Target, the minor capsid protein of Streptomyces syringium: MTPLQEIARLLEELGLGTYRPEGGDGDIFLGGLPSTPAAALALSRVVGGTSDARLGYDESVVLARVRGAADDAPGPEARAQAVYDALHGLGSRELPGGTWLVLGLGVHGGPVYVGRDADRRDEWTATVRMELHRPTPTALEEPGTRLGGAGPPARRE

Starting binder, a nanobody (VHH): QVQLVESGGGLVQPGGSLRLSCAASGFLIRNYIMTWVRQAPGKGPEWIAVILFEGRTFRTDSTKGRFTISRDNAKNTLYLQMTSLKPEDTALYYCAKAQFGAGGLRVVYRGPGTQVTVSS

Modelled complex:
């Protein structure tokens, strides 16, 4: 299970959508937003985080694109805010697939409006920078692993 | 065990105000997305307002800002403050635990509702 799949399942556990990777009637997708259903959420990883394979540390920027049904402007905003609030400050926990989440920090102070498409569906994004420790191969064992954390990674202050 | 019980509905004149209450038991409302929904005769259900985990609130555009959701976590009670009531607000109003899904905001569990009738 990839970290992005683990986040999708976490969002489902919180009542923020339905993730069906084998197909079916889900509304959480990885990558892009499909044409249907109208109300949908797509998760992606944005390159630009920090990674140190020697420590198993990986910092990913996770983008949630949230589109609403036609003529329901408040709906996608509410959902995007719920996603942001669920992930902002979340940490010191195991994700559904065994990845350790050190801390998630929301970006921009909340979701950001993207626009309205030709079908009158509004889209918002919620962006969260996530510090992850994941099982990694041999490289984790190498370099003298004495990179001291300046502060505790255990939880948000 | 899980229960939602609405109250505060009734007959009111146009321009009036009502405060609806929803007493919850068997779960803590602060841990869930909670919503007020209305259903007028012959129409589908329409979400009115939602309150999120951290207490942020959102409301549908159709009520033009006249209705405000709030909660009291100590009393485990959800509220809907309704003002400037109009005949088109006549409906059954109910509170619900909600989730987001393919159809937008979905009701997971609801109360029996309280009738609001706006008539001169």
């Amino acid at each position: 299970m990839t970290p992005l799949q683990e986040i999708a399942r976490l969002l489902e556990e919180l009542g923020l959508g339905t993730y069906r990777p084998e197909g079916g009637d889900g509304d959480i997708f990885l990558g892009g937003l499909p044409s249907t259903p109208a109300a949908a959420l797509a998760l992606s990883r944005v390159v630009g985080g920090t990674s140190d394979a020697r420590l198993g540390y990986d910092e990913s920027v996770v983008l949630a694109r949230v589109r609403g049904a036609a003529d329901d402007a408040p709906g996608p905003e509410a959902r995007a805010q719920a996603v942001y609030d669920a992930l902002h400050g979340l940490g010191s926990r195991e994700l559904p697939g065994g990845t350790w989440l050190v801390l998630g920090l929301g970006v921009h102070g909340g979701p950001v409006y993207v626009g309205r498409d030709a079908d009158r569906r509004d889209e918002w994004t919620a962006t969260v920078r996530m510090e992850l420790h994941r099982p990694t191969p041999t490289a984790l064992e190498e370099p003298g692993t004495r990179l001291g954390g300046a502060g505790p990674p255990a939880r948000r202050e | 065990q899980v229960q939602l019980v609405e109250s505060g509905g009734g007959l009111v004149q146009p321009g009036g105000s009502l405060r609806l209450s929803c007493a919850a038991s068997g779960f803590l409302i602060r841990n869930y997305i909670m919503t007020w929904v209305r259903q007028a005769p012959g129409k589908g259900p329409e979400w009115i307002a939602v309150i999120l985990f951290e207490g942020r609130t959102f409301r549908t555009d159709s009520t033009k800002g006249r209705f405000t959701i709030s909660r009291d976590n100590a009393k485990n009670t959800l509220y809907l403050q309704m003002t400037s009531l109009k005949p088109e607000d006549t409906a059954l109003y109910y509170c619900a635990k909600a989730q987001f899904g393919a159809g937008g905001l979905r009701v997971v569990y609801r109360g029996p509702g309280t009738q609001v009738t706006v008539s001169s």

The site is a largely helical patch of the target, spanning E13 to G17 and P74 to A86, bordered by loop residues D27, P37 and A39. The binder's CDR2 lies against target L16 and the E77 to D85 stretch, its CDR3 reaches from target G15, A78 and R79 to the bordering loops, and its framework W47 and D61 rest on target P74. Numbering is sequential along each chain and follows no antibody scheme.

Every complex here is a computed model, and every binding outcome is a prediction drawn from it. Each variant is built on the running best, initially the starting binder, and compared with it.

## Variant 1: F58L

F58L is expected to hurt badly. In CDR2, F58 lies across target E77, A78 and Q81, and with leucine there the binder has no reliable placement on the target. Leucine is still hydrophobic, so the position probably needs the broad, flat ring as well. The change is dropped.

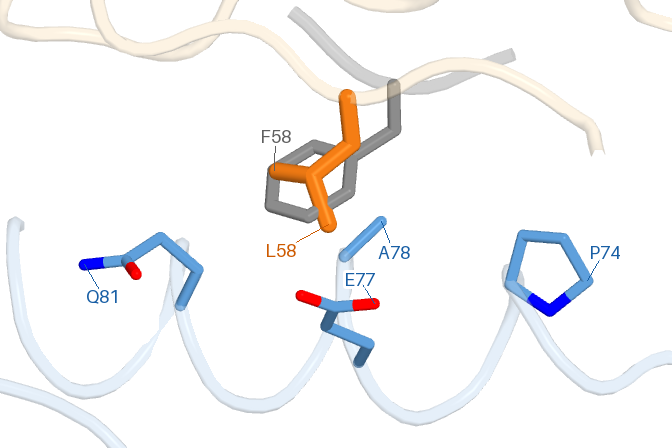
F58L beside target P74, E77, A78 and Q81, with the old side chain gray, the new one orange and target residues blue. Here and below, any dashes link polar atoms that lie close in one sampled model; only those that persist from model to model count as bonds in the text.

## Variant 2: R56H and F100I

Together, R56H and F100I are expected to hurt a great deal. R56 in CDR2 forms a salt bridge with target D85 and leans on Q81. F100 in CDR3 sits against target L16, A78 and R79, while its backbone hydrogen-bonds to those of G15 and G17. The variant gives up both a positive charge and an aromatic ring, and its complex is too uncertain to show which matters. Neither change is kept.

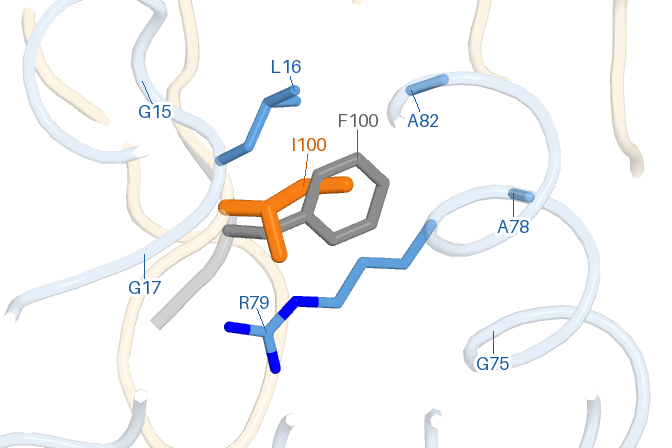
F100I, overlaid on the earlier design's pose, near target L16, A78 and R79.

## Variant 3: R56K and F100I

Pairing R56K with F100I is also expected to hurt severely. Lysine preserves the charge that faces target D85, yet the binder again fails to settle into a convincing position. Suspicion falls on the shared F100I, and the running best stays as it is.

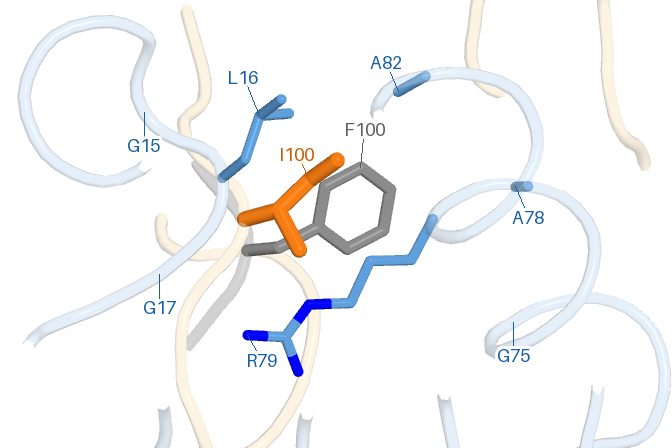
F100I from this variant, placed on the earlier pose, with target G15 to G17, A78 and R79.

## Variant 4: F100I

On its own, F100I is expected to hurt heavily. No dependable complex forms, so this change is enough to account for the previous two results, which therefore say little about position 56. Isoleucine is shorter and branches next to the backbone, and it probably cannot fill the space between target L16, A78 and R79 as the ring does. F100 stays.

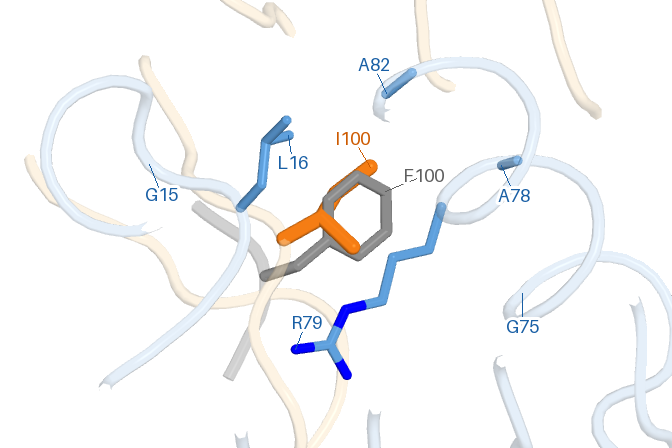
F100I alone, superimposed on the earlier pose, among target L16, A78, R79 and A82.

## Variant 5: R59V and G101K

R59V with G101K is expected to hurt, though less drastically. CDR2 position 59 only grazes target P74, before and after. G101 in CDR3 lightly touches target D27, A39 and R79, whereas K101 brushes only D27 and forms no salt bridge with it. Binder W47 gains a contact with target G75, but the pair is still a net loss and is discarded. These small shifts do not reveal which change is responsible.

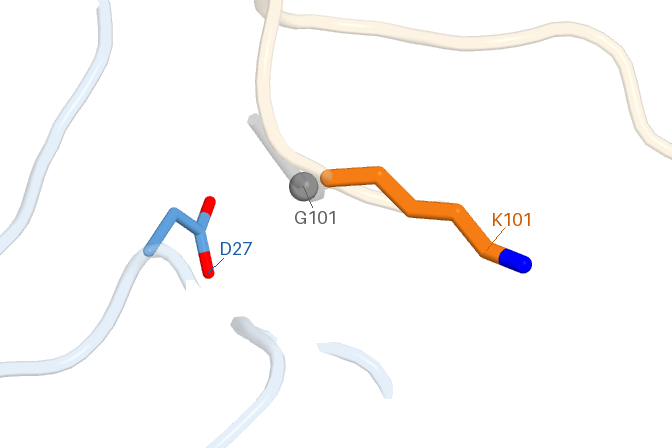
G101K next to target D27.

## Variant 6: R59K and R106Y

The combination of R59K and R106Y is expected to hurt sharply. K59 keeps the glancing contact with target P74. In CDR3, R106 just reaches target T18, and Y106 has no consistent partner. Such marginal contacts do not explain so large a loss. Both arginines are retained.

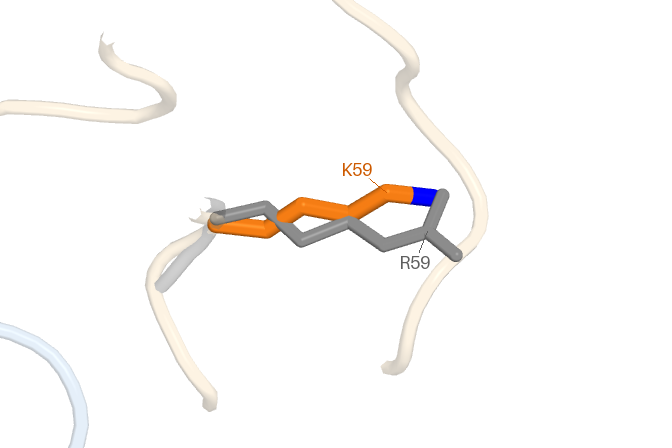
R59K, with no target residue close enough to be drawn.

## Variant 7: F58R

F58R is expected to hurt by a wide margin. A flexible, charged chain replaces the ring that covers target E77, A78 and Q81, and the binder's placement becomes uncertain. Arginine could in principle pair with E77, but this surface seems to favor a flat nonpolar partner. F58 remains.

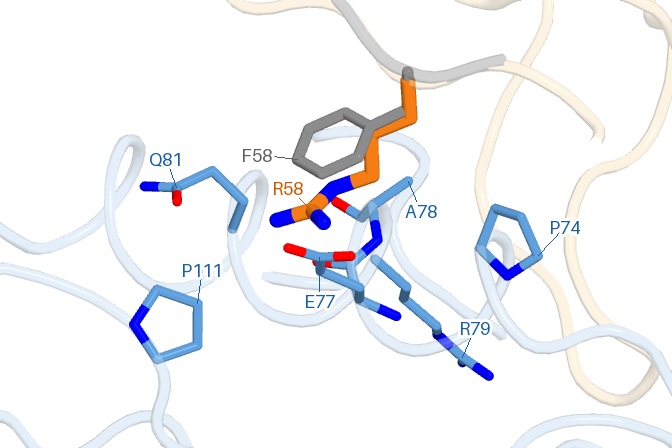
F58R, laid onto the earlier pose, facing target E77, A78 and Q81.

## Variant 8: F58H and A102P

Making F58H and A102P together is expected to hurt greatly. Histidine offers the target helix a ring, but a smaller and more polar one. In CDR3, A102 touches target D27 and P37 and hydrogen-bonds to D27 through its backbone, where proline has no amide hydrogen to donate. The model yields no trustworthy new contacts. The other results at position 58 make F58H a plausible cause, although it is not isolated here, and both changes are dropped.

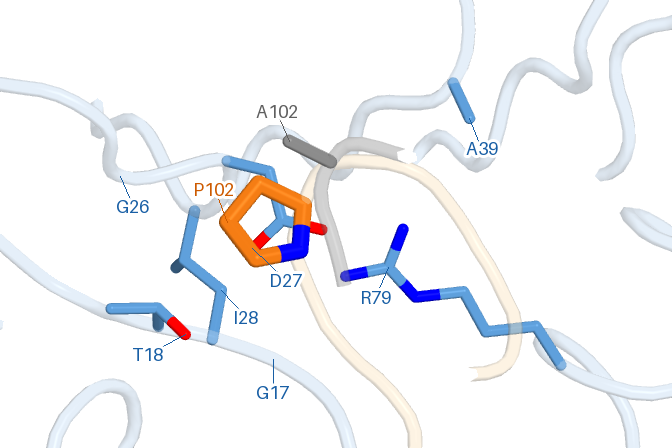
A102P, overlaid on the earlier pose, near target G17, D27 and A39.

## Variant 9: V50A and F100A

V50A plus F100A is expected to hurt badly. V50 in CDR2 only skims target A78, while F100 is seated against L16, A78 and R79. With both trimmed to methyl groups, the binder has no well-defined pose. Losing the ring is the likelier cause, given F100I, though V50A may contribute. The starting binder is still the running best.

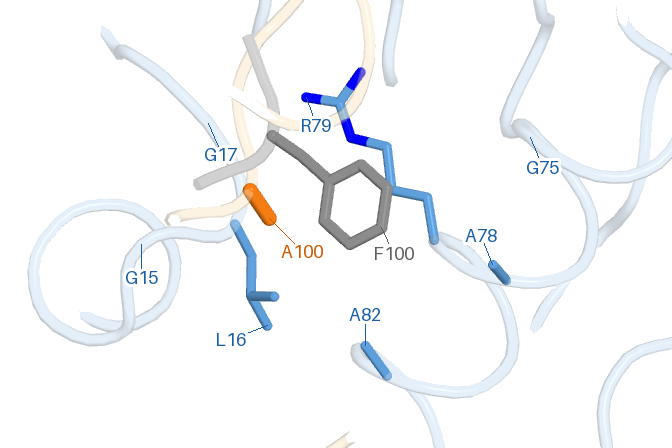
F100A, set on the earlier pose, with target L16, A78 and R79 around it.

## Variant 10: F53R

F53R is expected to help a great deal. F53 in CDR2 rests on target L16, whereas R53 lies against L14 and hydrogen-bonds to its backbone. Target L14 sits at the end of a helix, where backbone carbonyls are often free to accept hydrogen bonds, so a long, positively charged donor plausibly suits the spot better than a ring. This variant becomes the running best.

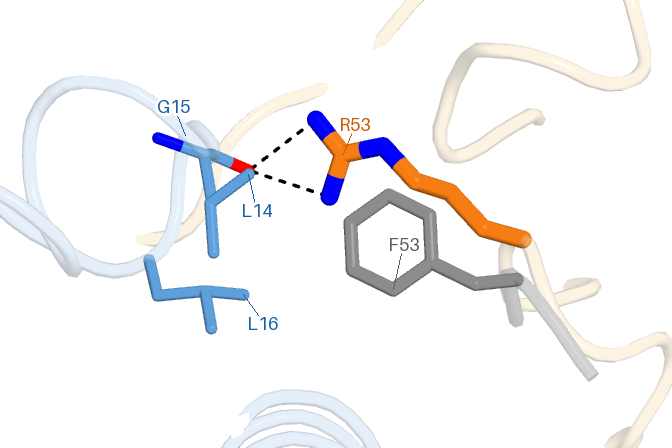
F53R beside target L14, G15 and L16.

## Variant 11: R53F and G104E

R53F combined with G104E is expected to hurt severely. The reversion removes the arginine that bonds to target L14, and G104E puts an acidic side chain where CDR3 passes close to target A39. The binder can no longer be placed with confidence. Since the starting binder docks with F53 and differs only at position 104, the glutamate appears to do harm of its own, perhaps through crowding or lost backbone flexibility. R53 and G104 are kept.

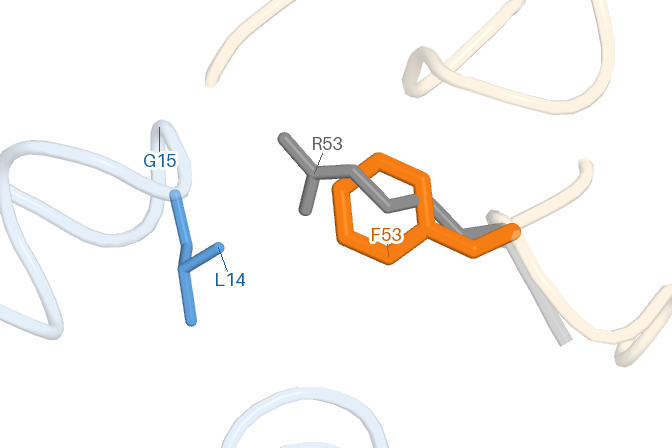
R53F, superimposed on the earlier pose, by target L14 and G15.

## Variant 12: Q99K and G103T

Q99K and G103T, both in CDR3, are together expected to help. K99 lies on target G15 just as Q99 does, and T103 keeps a faint contact with target A39 while adding another with A69. Lysine may suit the carbonyls at the nearby helix end, and threonine may steady the binder's loop, but the contacts differ too little to credit either. Both changes join R53 in the running best.

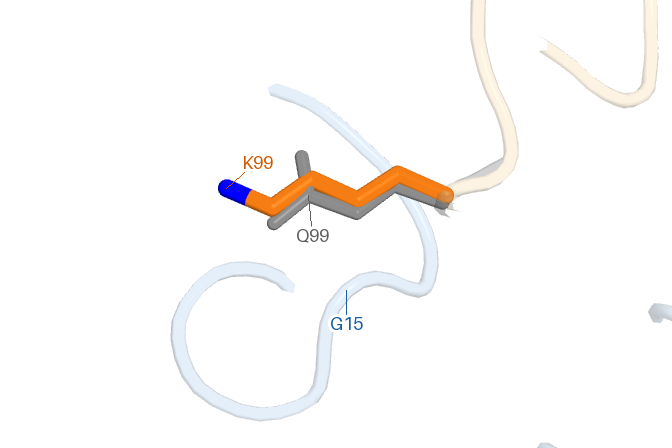
Q99K against target G15.

## Variant 13: A102P

A102P by itself is expected to make little difference. In the running best, A102 touches target P37 and makes backbone hydrogen bonds to D27 and A39. Proline keeps the P37 contact and the A39 bond but merely rests against D27, and binder R53 loses its hold on target L14. A stiffer loop may offset those losses. The result points further toward F58H as the problem in variant 8, albeit in a different background. The running best keeps A102.

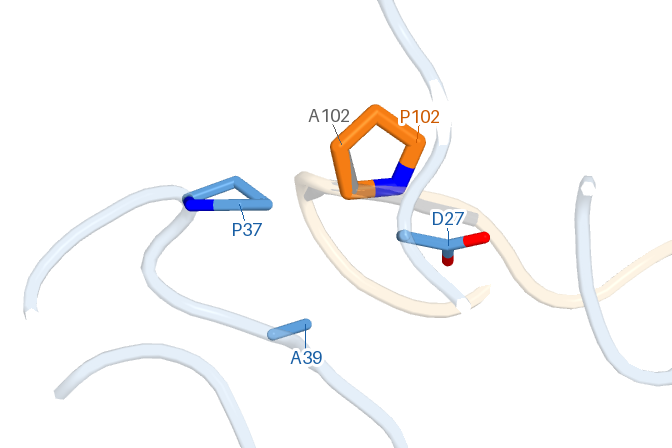
A102P with target D27, P37 and A39.

## Variant 14: L52H and G104E

Introducing L52H with G104E is expected to hurt heavily. L52 in CDR2 fits against target Q81 and A82, where a polar ring may sit poorly, and G104E again adds bulk and charge near target A39. No credible complex emerges. As G104E is already suspect, the effect of L52H remains unclear. Neither is carried forward.

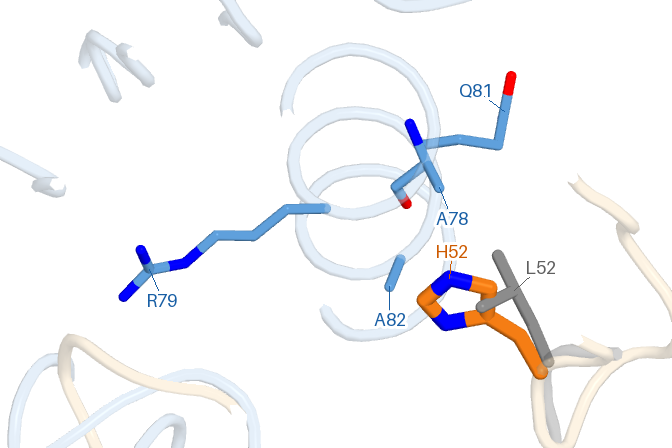
L52H, placed on the earlier pose, near target A78, Q81 and A82.

## Variant 15: R56E

R56E is expected to neither help nor hurt appreciably. The salt bridge to target D85 gives way to two neighboring negative charges, but E56 stays against target Q81 and gains a hydrogen bond to it. That bond may compensate, or the salt bridge may be worth little, as is common for those exposed to solvent. R56 stays.

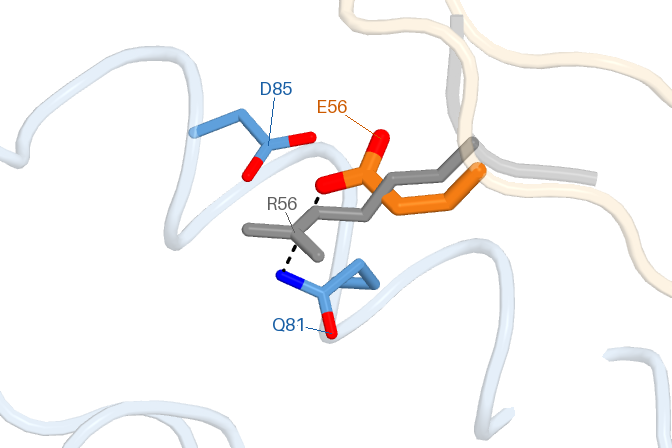
R56E beside target Q81 and D85.

## The best design and what the target favors

The best design overall carries F53R, Q99K and G103T. Its interface is modelled with confidence, and it is predicted to bind far better than the starting binder.

Final sequence: QVQLVESGGGLVQPGGSLRLSCAASGFLIRNYIMTWVRQAPGKGPEWIAVILREGRTFRTDSTKGRFTISRDNAKNTLYLQMTSLKPEDTALYYCAKAKFGATGLRVVYRGPGTQVTVSS

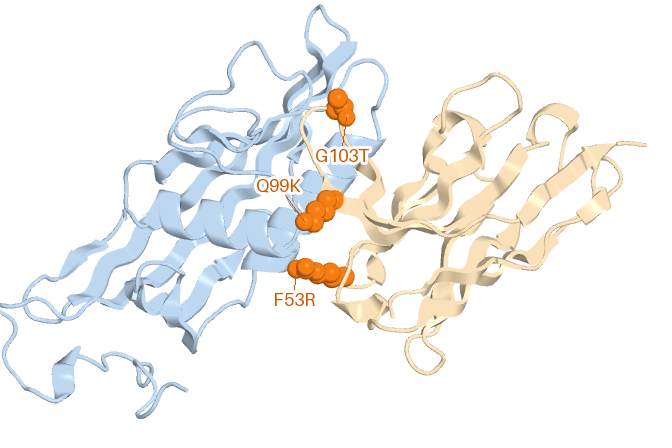
The whole final complex, with the target pale blue, the binder pale orange and the side chains that differ from the start as orange spheres.

The predictions favor two phenylalanine anchors on the binder: F58 on target E77, A78 and Q81, and F100 among target L16, A78 and R79. They also favor arginine over phenylalanine at binder position 53, where it can hydrogen-bond to the backbone of target L14, and they favor K99 and T103 as a pair. Binder L52 on target Q81 and A82, and binder W47 and D61 on target P74, add contacts whose separate worth is untested. There is some latitude at binder position 56, which accepts either charge, and at 102, which accepts alanine or proline.

The main things to avoid are aliphatic replacements for either anchor, arginine at 58, and probably histidine at 58 and glutamate at 104. Binder R59, G101 and R106 also deserve caution: they hardly meet the target, yet the paired changes involving them are expected to hurt.